# Mutating a nanobody against a DUF3892 domain-containing protein

Target, a DUF3892 domain-containing protein from Eubacteriales: MKNSKIIKIKKNHDGKITDVLLENGEILPLNHAIMMAREHIIEGVGVVKGKDGGEYLVADPDIMDVENLKDLPKF

Starting nanobody: DVQLVESGGGLVQPGGSLRLSCAASGFTISTALMSWFRQAPGKEREFIGAISIDGGIVYYAVSEKGRFTISRDNSKNTLYLQMNSLRPEDTAVYYCAAFRDEGSDETGDVPEYWGQGTLVTVSS

The site centred on a target helix bearing Asn31, His32, Met35 and Met36, with Pro29 just before it. Target Leu22, Asn24, Glu26 and Ile41 formed a patch facing the binder's CDR2, and the site also took in target Lys16, Ile17, Glu55 and Tyr56. Numbering is sequential along each chain and follows no antibody scheme.

All structures and changes in binding came from computation on predicted interfaces, and none was measured. Each mutant was made from and compared with the template, meaning the best design so far, initially the starting nanobody.

## Mutant 1: p.Tyr59Pro

Compared with the template, p.Tyr59Pro was predicted to reduce affinity sharply. In CDR2, Tyr59 had rested against target Leu22, Glu26, Met36 and Ile41 and hydrogen-bonded to Asn24 and Glu26. The mutant had no reliable pose, probably because proline offered neither the broad ring nor the hydroxyl.

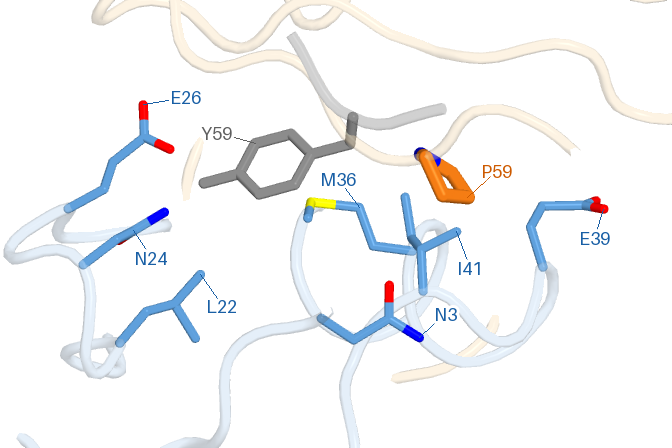
Binder p.Tyr59Pro overlaid on the template's pose, with the old side chain gray, the new one orange, and target residues including Leu22, Asn24 and Glu26 blue. The close-ups each come from a single predicted structure, whose polar contacts are dashed; the text counts only contacts that most of the models share.

## Mutant 2: p.Ile57Thr and p.Val110Pro

With the binder carrying p.Ile57Thr and p.Val110Pro, affinity was expected to hold about steady. Ile57 in CDR2 had leaned on target Glu26, and Val110 in CDR3 on target Asn31. Thr57 only grazed target Asn24 and Glu26, and Pro110 brushed target Arg38, so neither original contact appeared essential. The template stayed unchanged.

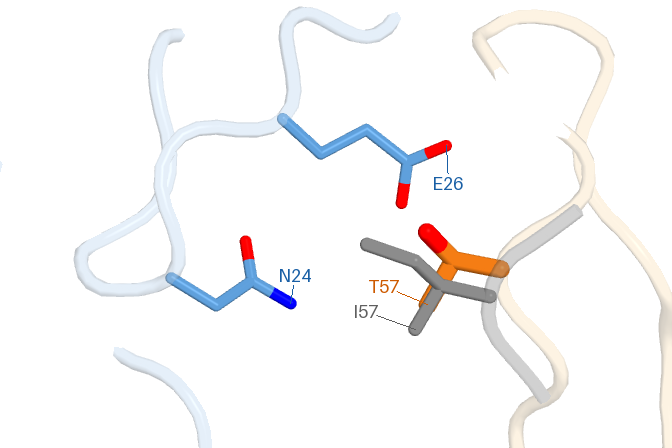
Binder p.Ile57Thr beside target Asn24 and Glu26.

## Mutant 3: p.Ile53Pro

Logged p.Ile53Pro. Predicted affinity: greatly worsened. Ile53 in CDR2 had sat against target Pro29, and the mutant could not be placed with confidence. Proline may have removed a useful nonpolar contact or distorted the loop.

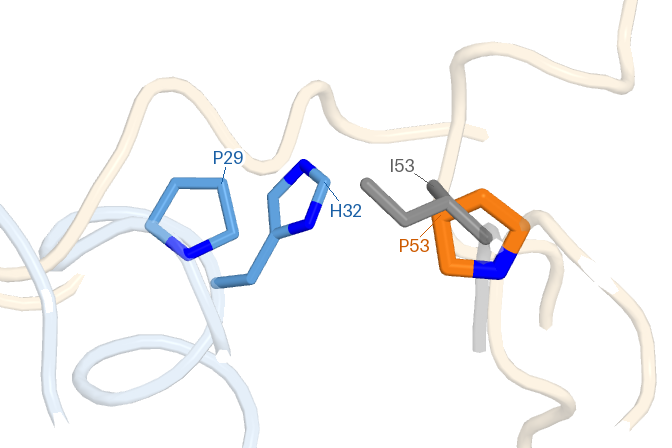
Binder p.Ile53Pro overlaid on the template's pose, near target Pro29 and His32.

## Mutant 4: p.Tyr59Phe

Relative to the template, p.Tyr59Phe was predicted to lower affinity steeply. Phenylalanine kept the ring that had met target Leu22, Met36 and Ile41, yet no dependable complex emerged. Since only the hydroxyl was removed, the hydrogen bonds to target Asn24 and Glu26 were probably central to this position.

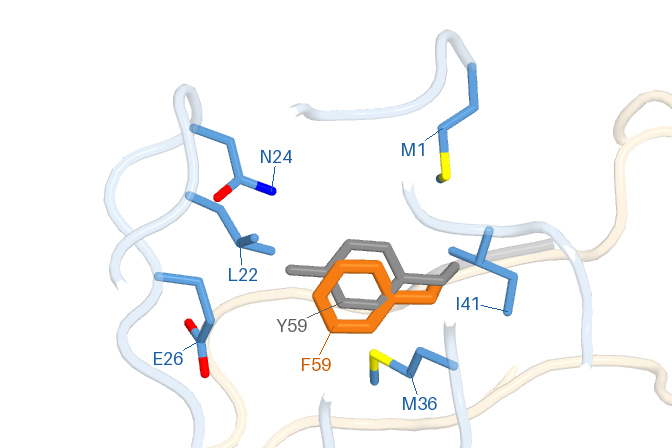
Binder p.Tyr59Phe among target Leu22, Asn24, Glu26, Met36 and Ile41.

## Mutant 5: p.Ile57His and p.Tyr59Lys

With p.Ile57His and p.Tyr59Lys in the binder, affinity was expected to fall markedly. Both original residues had touched target Glu26, but the mutant found no convincing pose. Although lysine can pair with glutamate, it likely made a poor substitute for tyrosine's ring and hydroxyl. The histidine's share could not be separated.

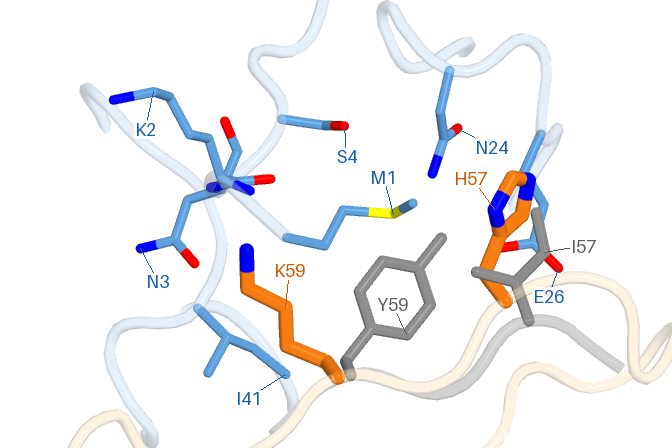
Binder p.Ile57His and p.Tyr59Lys overlaid on the template's pose, near target Asn24, Glu26 and Ile41.

## Mutant 6: p.Ile57Lys and p.Asp109Leu

Logged p.Ile57Lys with p.Asp109Leu. Computed affinity: much worse. Ile57 had lain against target Glu26, while Asp109 in CDR3 had no consistent target partner. The mutant's placement was uncertain, and the earlier contacts did not explain so large a loss.

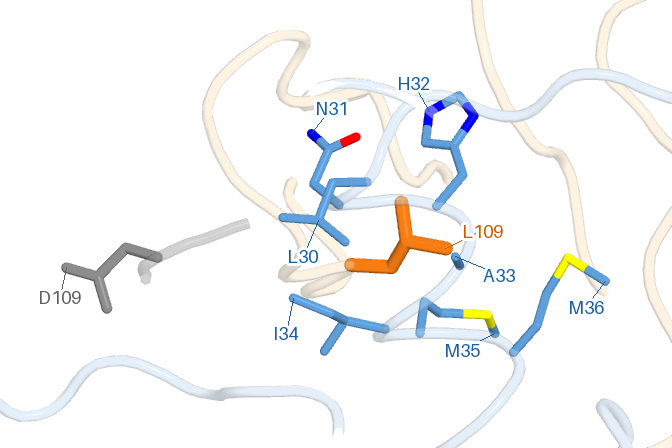
Binder p.Asp109Leu overlaid on the template's pose, near target Asn31, Ile34 and Met35.

## Mutant 7: p.Asp101Ala and p.Val110Pro

Together, p.Asp101Ala and p.Val110Pro were predicted to enhance affinity over the template. In CDR3, Asp101 had touched target Pro29 and hydrogen-bonded to Asn31. Ala101 kept the Pro29 contact and bonded through its backbone to target His32, while binder Glu102 gained packing and a backbone hydrogen bond with Asn31. Pro110 gave up valine's contact with Asn31, and binder Phe37 lost target Glu39.

A small, neutral residue at 101 may have let the loop settle against the helix, though neither mutation was tested alone. This mutant became the template.

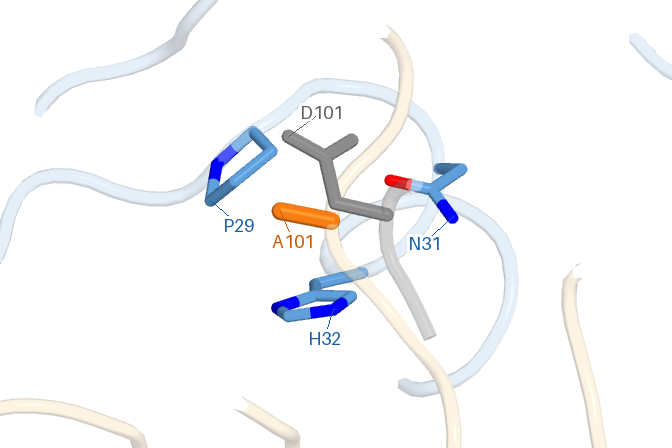
Binder p.Asp101Ala beside target Pro29, Asn31 and His32.

## Mutant 8: p.Ser52Met and p.Ala101Val

Once the binder carried p.Ser52Met and p.Ala101Val, its modelled affinity fell sharply. Ser52 in CDR2 had hydrogen-bonded to target Glu26, and Ala101 had fitted against target Pro29 and His32. No trustworthy pose remained. Methionine lacked the hydroxyl and branched valine may have crowded the helix, so either could have been responsible.

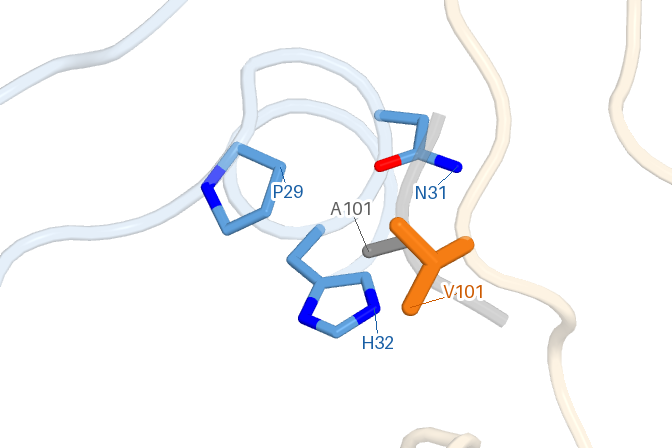
Binder p.Ala101Val beside target Pro29, Asn31 and His32.

## Mutant 9: p.Leu33Lys

Logged p.Leu33Lys. Predicted affinity: far lower. Leu33 in CDR1 had nestled among target His32, Met35 and Met36. The mutant lacked a credible pose, plausibly because burying a charge against this methionine-rich surface was costly.

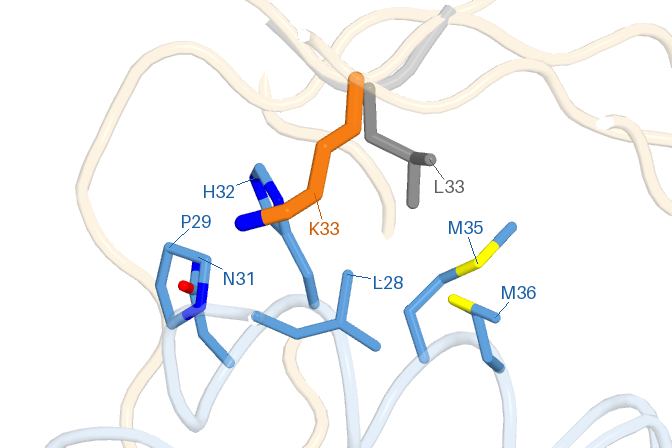
Binder p.Leu33Lys overlaid on the template's pose, near target His32, Met35 and Met36.

## Mutant 10: p.Leu33Ser and p.Tyr59Thr

Against the template, p.Leu33Ser with p.Tyr59Thr was predicted to cut affinity heavily. Leu33 and Tyr59 had both contacted target Met36 and its surroundings, and no reliable arrangement was found without them. Small polar side chains probably left that surface uncovered, with threonine too short to put its hydroxyl where tyrosine's had been.

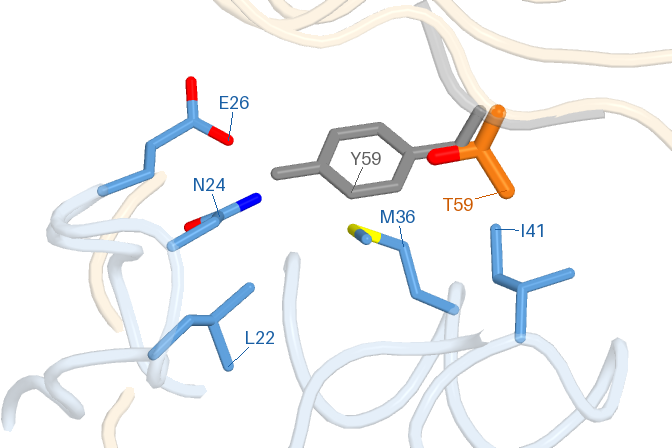
Binder p.Tyr59Thr overlaid on the template's pose, near target Asn24, Glu26 and Met36.

## Mutant 11: p.Ile53Pro and p.Arg100Gly

For a binder bearing p.Ile53Pro and p.Arg100Gly, affinity was expected to drop steeply. In this template Ile53 had touched target Pro29 and His32, and the backbone of Arg100 in CDR3 had bonded to target Asn31. The mutant's pose was unresolved. Pro53 alone had done similar harm earlier, so this said little about glycine.

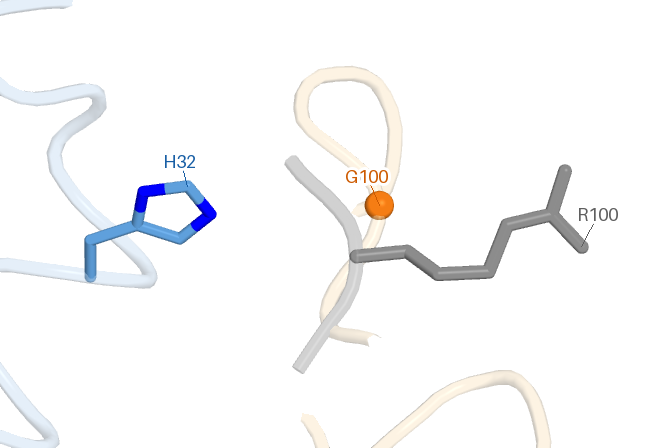
Binder p.Arg100Gly beside target His32.

## Mutant 12: p.Glu102Arg

Logged p.Glu102Arg. Predicted affinity: improved. Glu102 in CDR3 had made packing and backbone contact with target Asn31, whereas Arg102 only skimmed Pro29 and Asn31 in this model. The contacts did not explain the gain, although reversing the charge may have suited a mildly acidic target. The mutation was carried into the template.

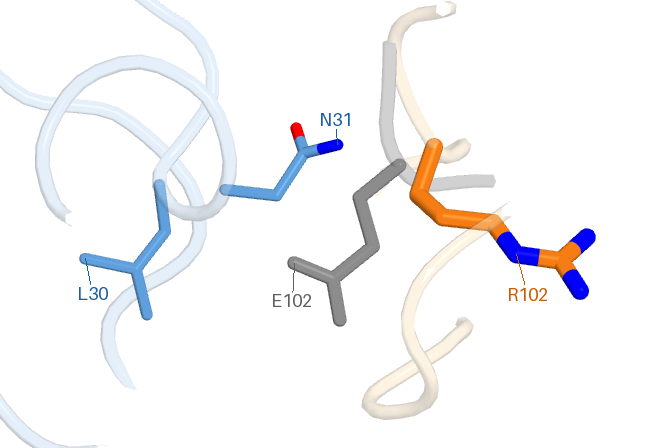
Binder p.Glu102Arg beside target Leu30 and Asn31.

## Mutant 13: p.Ile53Leu and p.Ser104Asn

Compared with the template, p.Ile53Leu with p.Ser104Asn was predicted to reduce affinity. Binder residue 53 shifted from target Pro29 to His32, and CDR3 residue 104 from target Thr18 to Leu30. Target Glu26 also lost its hydrogen bond with binder Ser52 and its contact with Ile57. CDR2 appeared to have loosened, but neither mutation could be singled out.

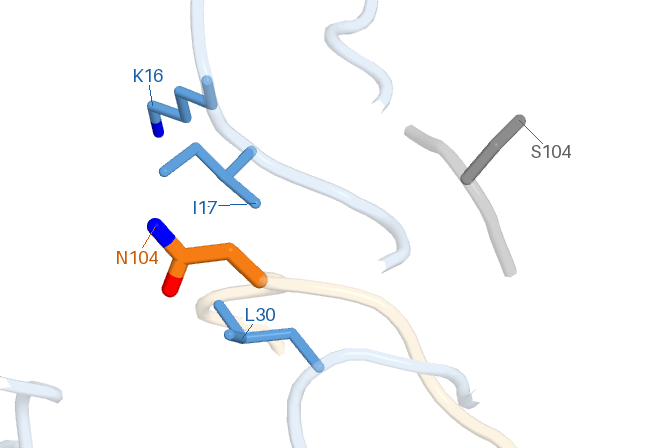
Binder p.Ser104Asn near target Lys16, Ile17 and Leu30, with the template overlaid on the mutant's pose.

## Mutant 14: p.Phe99Leu

With the binder carrying p.Phe99Leu, affinity was expected to rise substantially. In CDR3, Leu99 kept phenylalanine's backbone hydrogen bond to target His32 and its contact with Met35, and added packing against His32. Further along, binder Ser104 and Glu106 gained hydrogen bonds to the backbone of target Ile17, and Glu106 met target Lys16. Framework Phe47 lost target Met35.

The smaller, more flexible side chain may have fitted the helix better and let the rest of CDR3 seat itself. This mutant became the template.

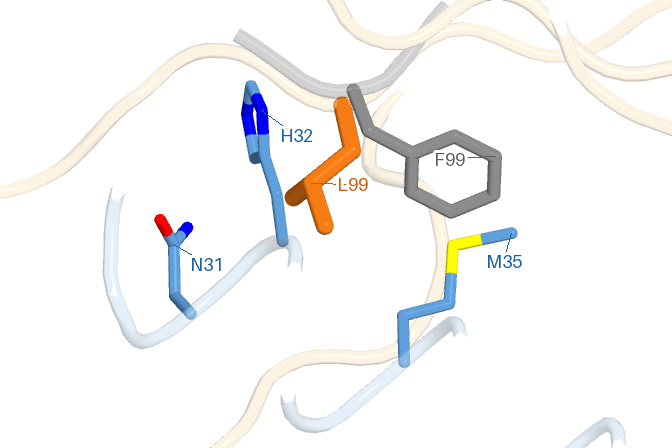
Binder p.Phe99Leu beside target Asn31, His32 and Met35.

## Mutant 15: p.Ile57Phe and p.Leu99Phe

Logged p.Ile57Phe with p.Leu99Phe. Computed affinity: greatly worsened. Phe57 reached target Asn24 as well as Glu26, but residue 99 lost its packing against target His32. Binder Leu33 parted from target Met36 and binder Glu106 from Lys16, while binder Ile53 traded Pro29 for His32 and Phe47 regained Met35. Undoing the previous mutation could account for much of the loss, leaving the effect of Phe57 unclear.

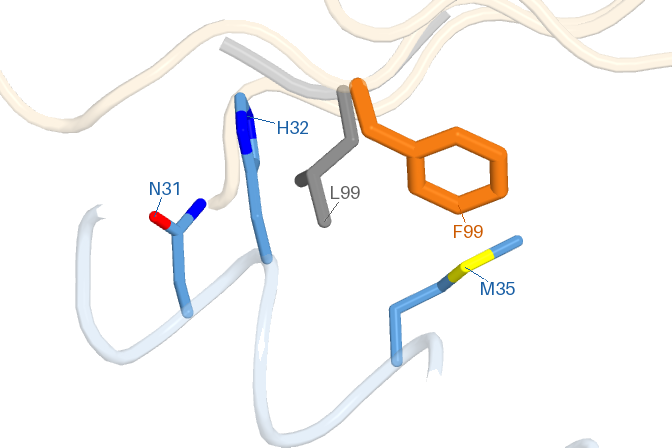
Binder p.Leu99Phe beside target Asn31, His32 and Met35.

## Mutant 16: p.Ala32Tyr and p.Gly108Val

The pair p.Ala32Tyr and p.Gly108Val was predicted to leave affinity far below the template's. Ala32 in CDR1 had grazed target His32, and tyrosine found no lasting partner. Gly108 in CDR3 had shared a backbone-to-backbone hydrogen bond with target Glu55, whereas valine lay against target Asn31 and Ile34.

Binder Ser104, Glu106 and Asp109 lost contacts with target Ile17, Tyr56 and Asn31, respectively, although binder Phe47 regained Met35. Valine may have displaced the loop, but it was not tested alone.

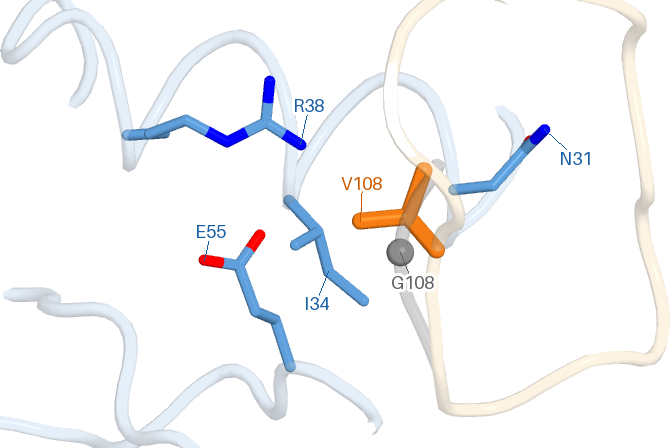
Binder p.Gly108Val among target Asn31, Ile34, Arg38 and Glu55.

## Mutant 17: p.Arg100Gly

When the binder carried p.Arg100Gly alone, its predicted affinity fell sharply. Gly100 retained the backbone hydrogen bond to target Asn31 and added one to His32. However, binder Ser104 and Glu106 lost their bonds to target Ile17, and Glu106 left Lys16. Arginine had bonded through its backbone, so its likely value lay in maintaining a loop shape that flexible glycine could not.

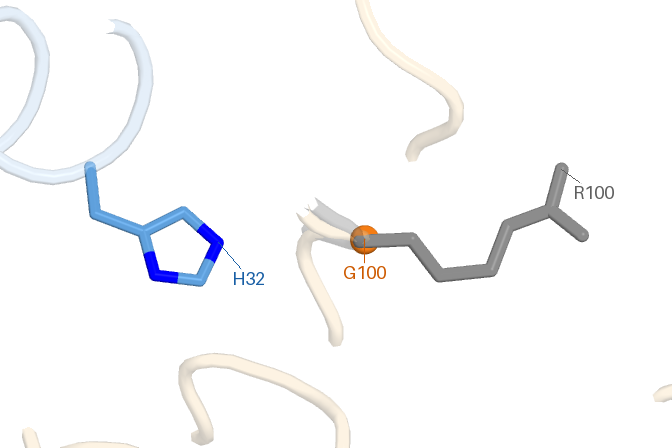
Binder p.Arg100Gly beside target His32.

## The resulting design

Mutant 14 was the best overall, carrying p.Phe99Leu, p.Asp101Ala, p.Glu102Arg and p.Val110Pro. Its predicted affinity was far above the starting nanobody's, and its interface was modelled with confidence.

Final sequence: DVQLVESGGGLVQPGGSLRLSCAASGFTISTALMSWFRQAPGKEREFIGAISIDGGIVYYAVSEKGRFTISRDNSKNTLYLQMNSLRPEDTAVYYCAALRARGSDETGDPPEYWGQGTLVTVSS

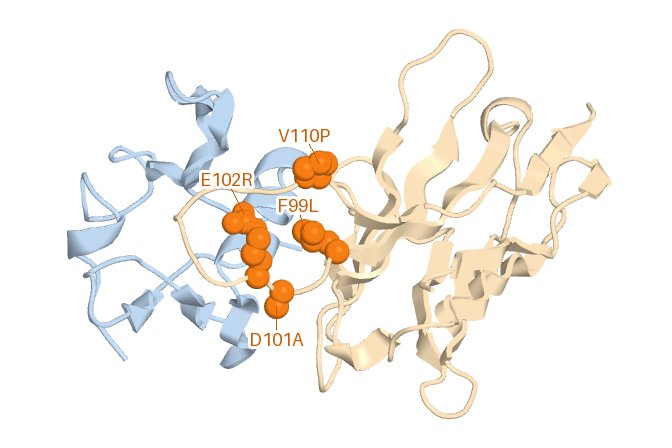
The whole final complex, with the target pale blue, the binder pale orange and side chains differing from the start as orange spheres.

## What this target wants from a binder

The predictions favored nonpolar cover for the target helix, with leucines at binder positions 33 and 99 against His32 and Met35. Framework Phe37 and Phe47 lay alongside but were never varied. In CDR2 they favored Tyr59, whose ring covered target Leu22, Met36 and Ile41 while its hydroxyl reached Asn24 and Glu26. Binder Ser52 and Ile53 supported it at target Glu26 and Pro29, whereas position 57 appeared to tolerate threonine.

In CDR3, shape seemed to matter most. Binder residues 99 to 102 presented their backbone to target Asn31 and His32 in the final model, with small Ala101 between Arg100 and Arg102. Binder Ser104, Glu106 and Gly108 extended the interface to the target backbone at Ile17 and Glu55.

The predictions argued against replacing binder Tyr59, even with phenylalanine, and against lysine at 33, proline at 53, phenylalanine at 99 and glycine at 100. Larger side chains at 52, 101 and 108 also looked risky, though that evidence came only from paired mutations.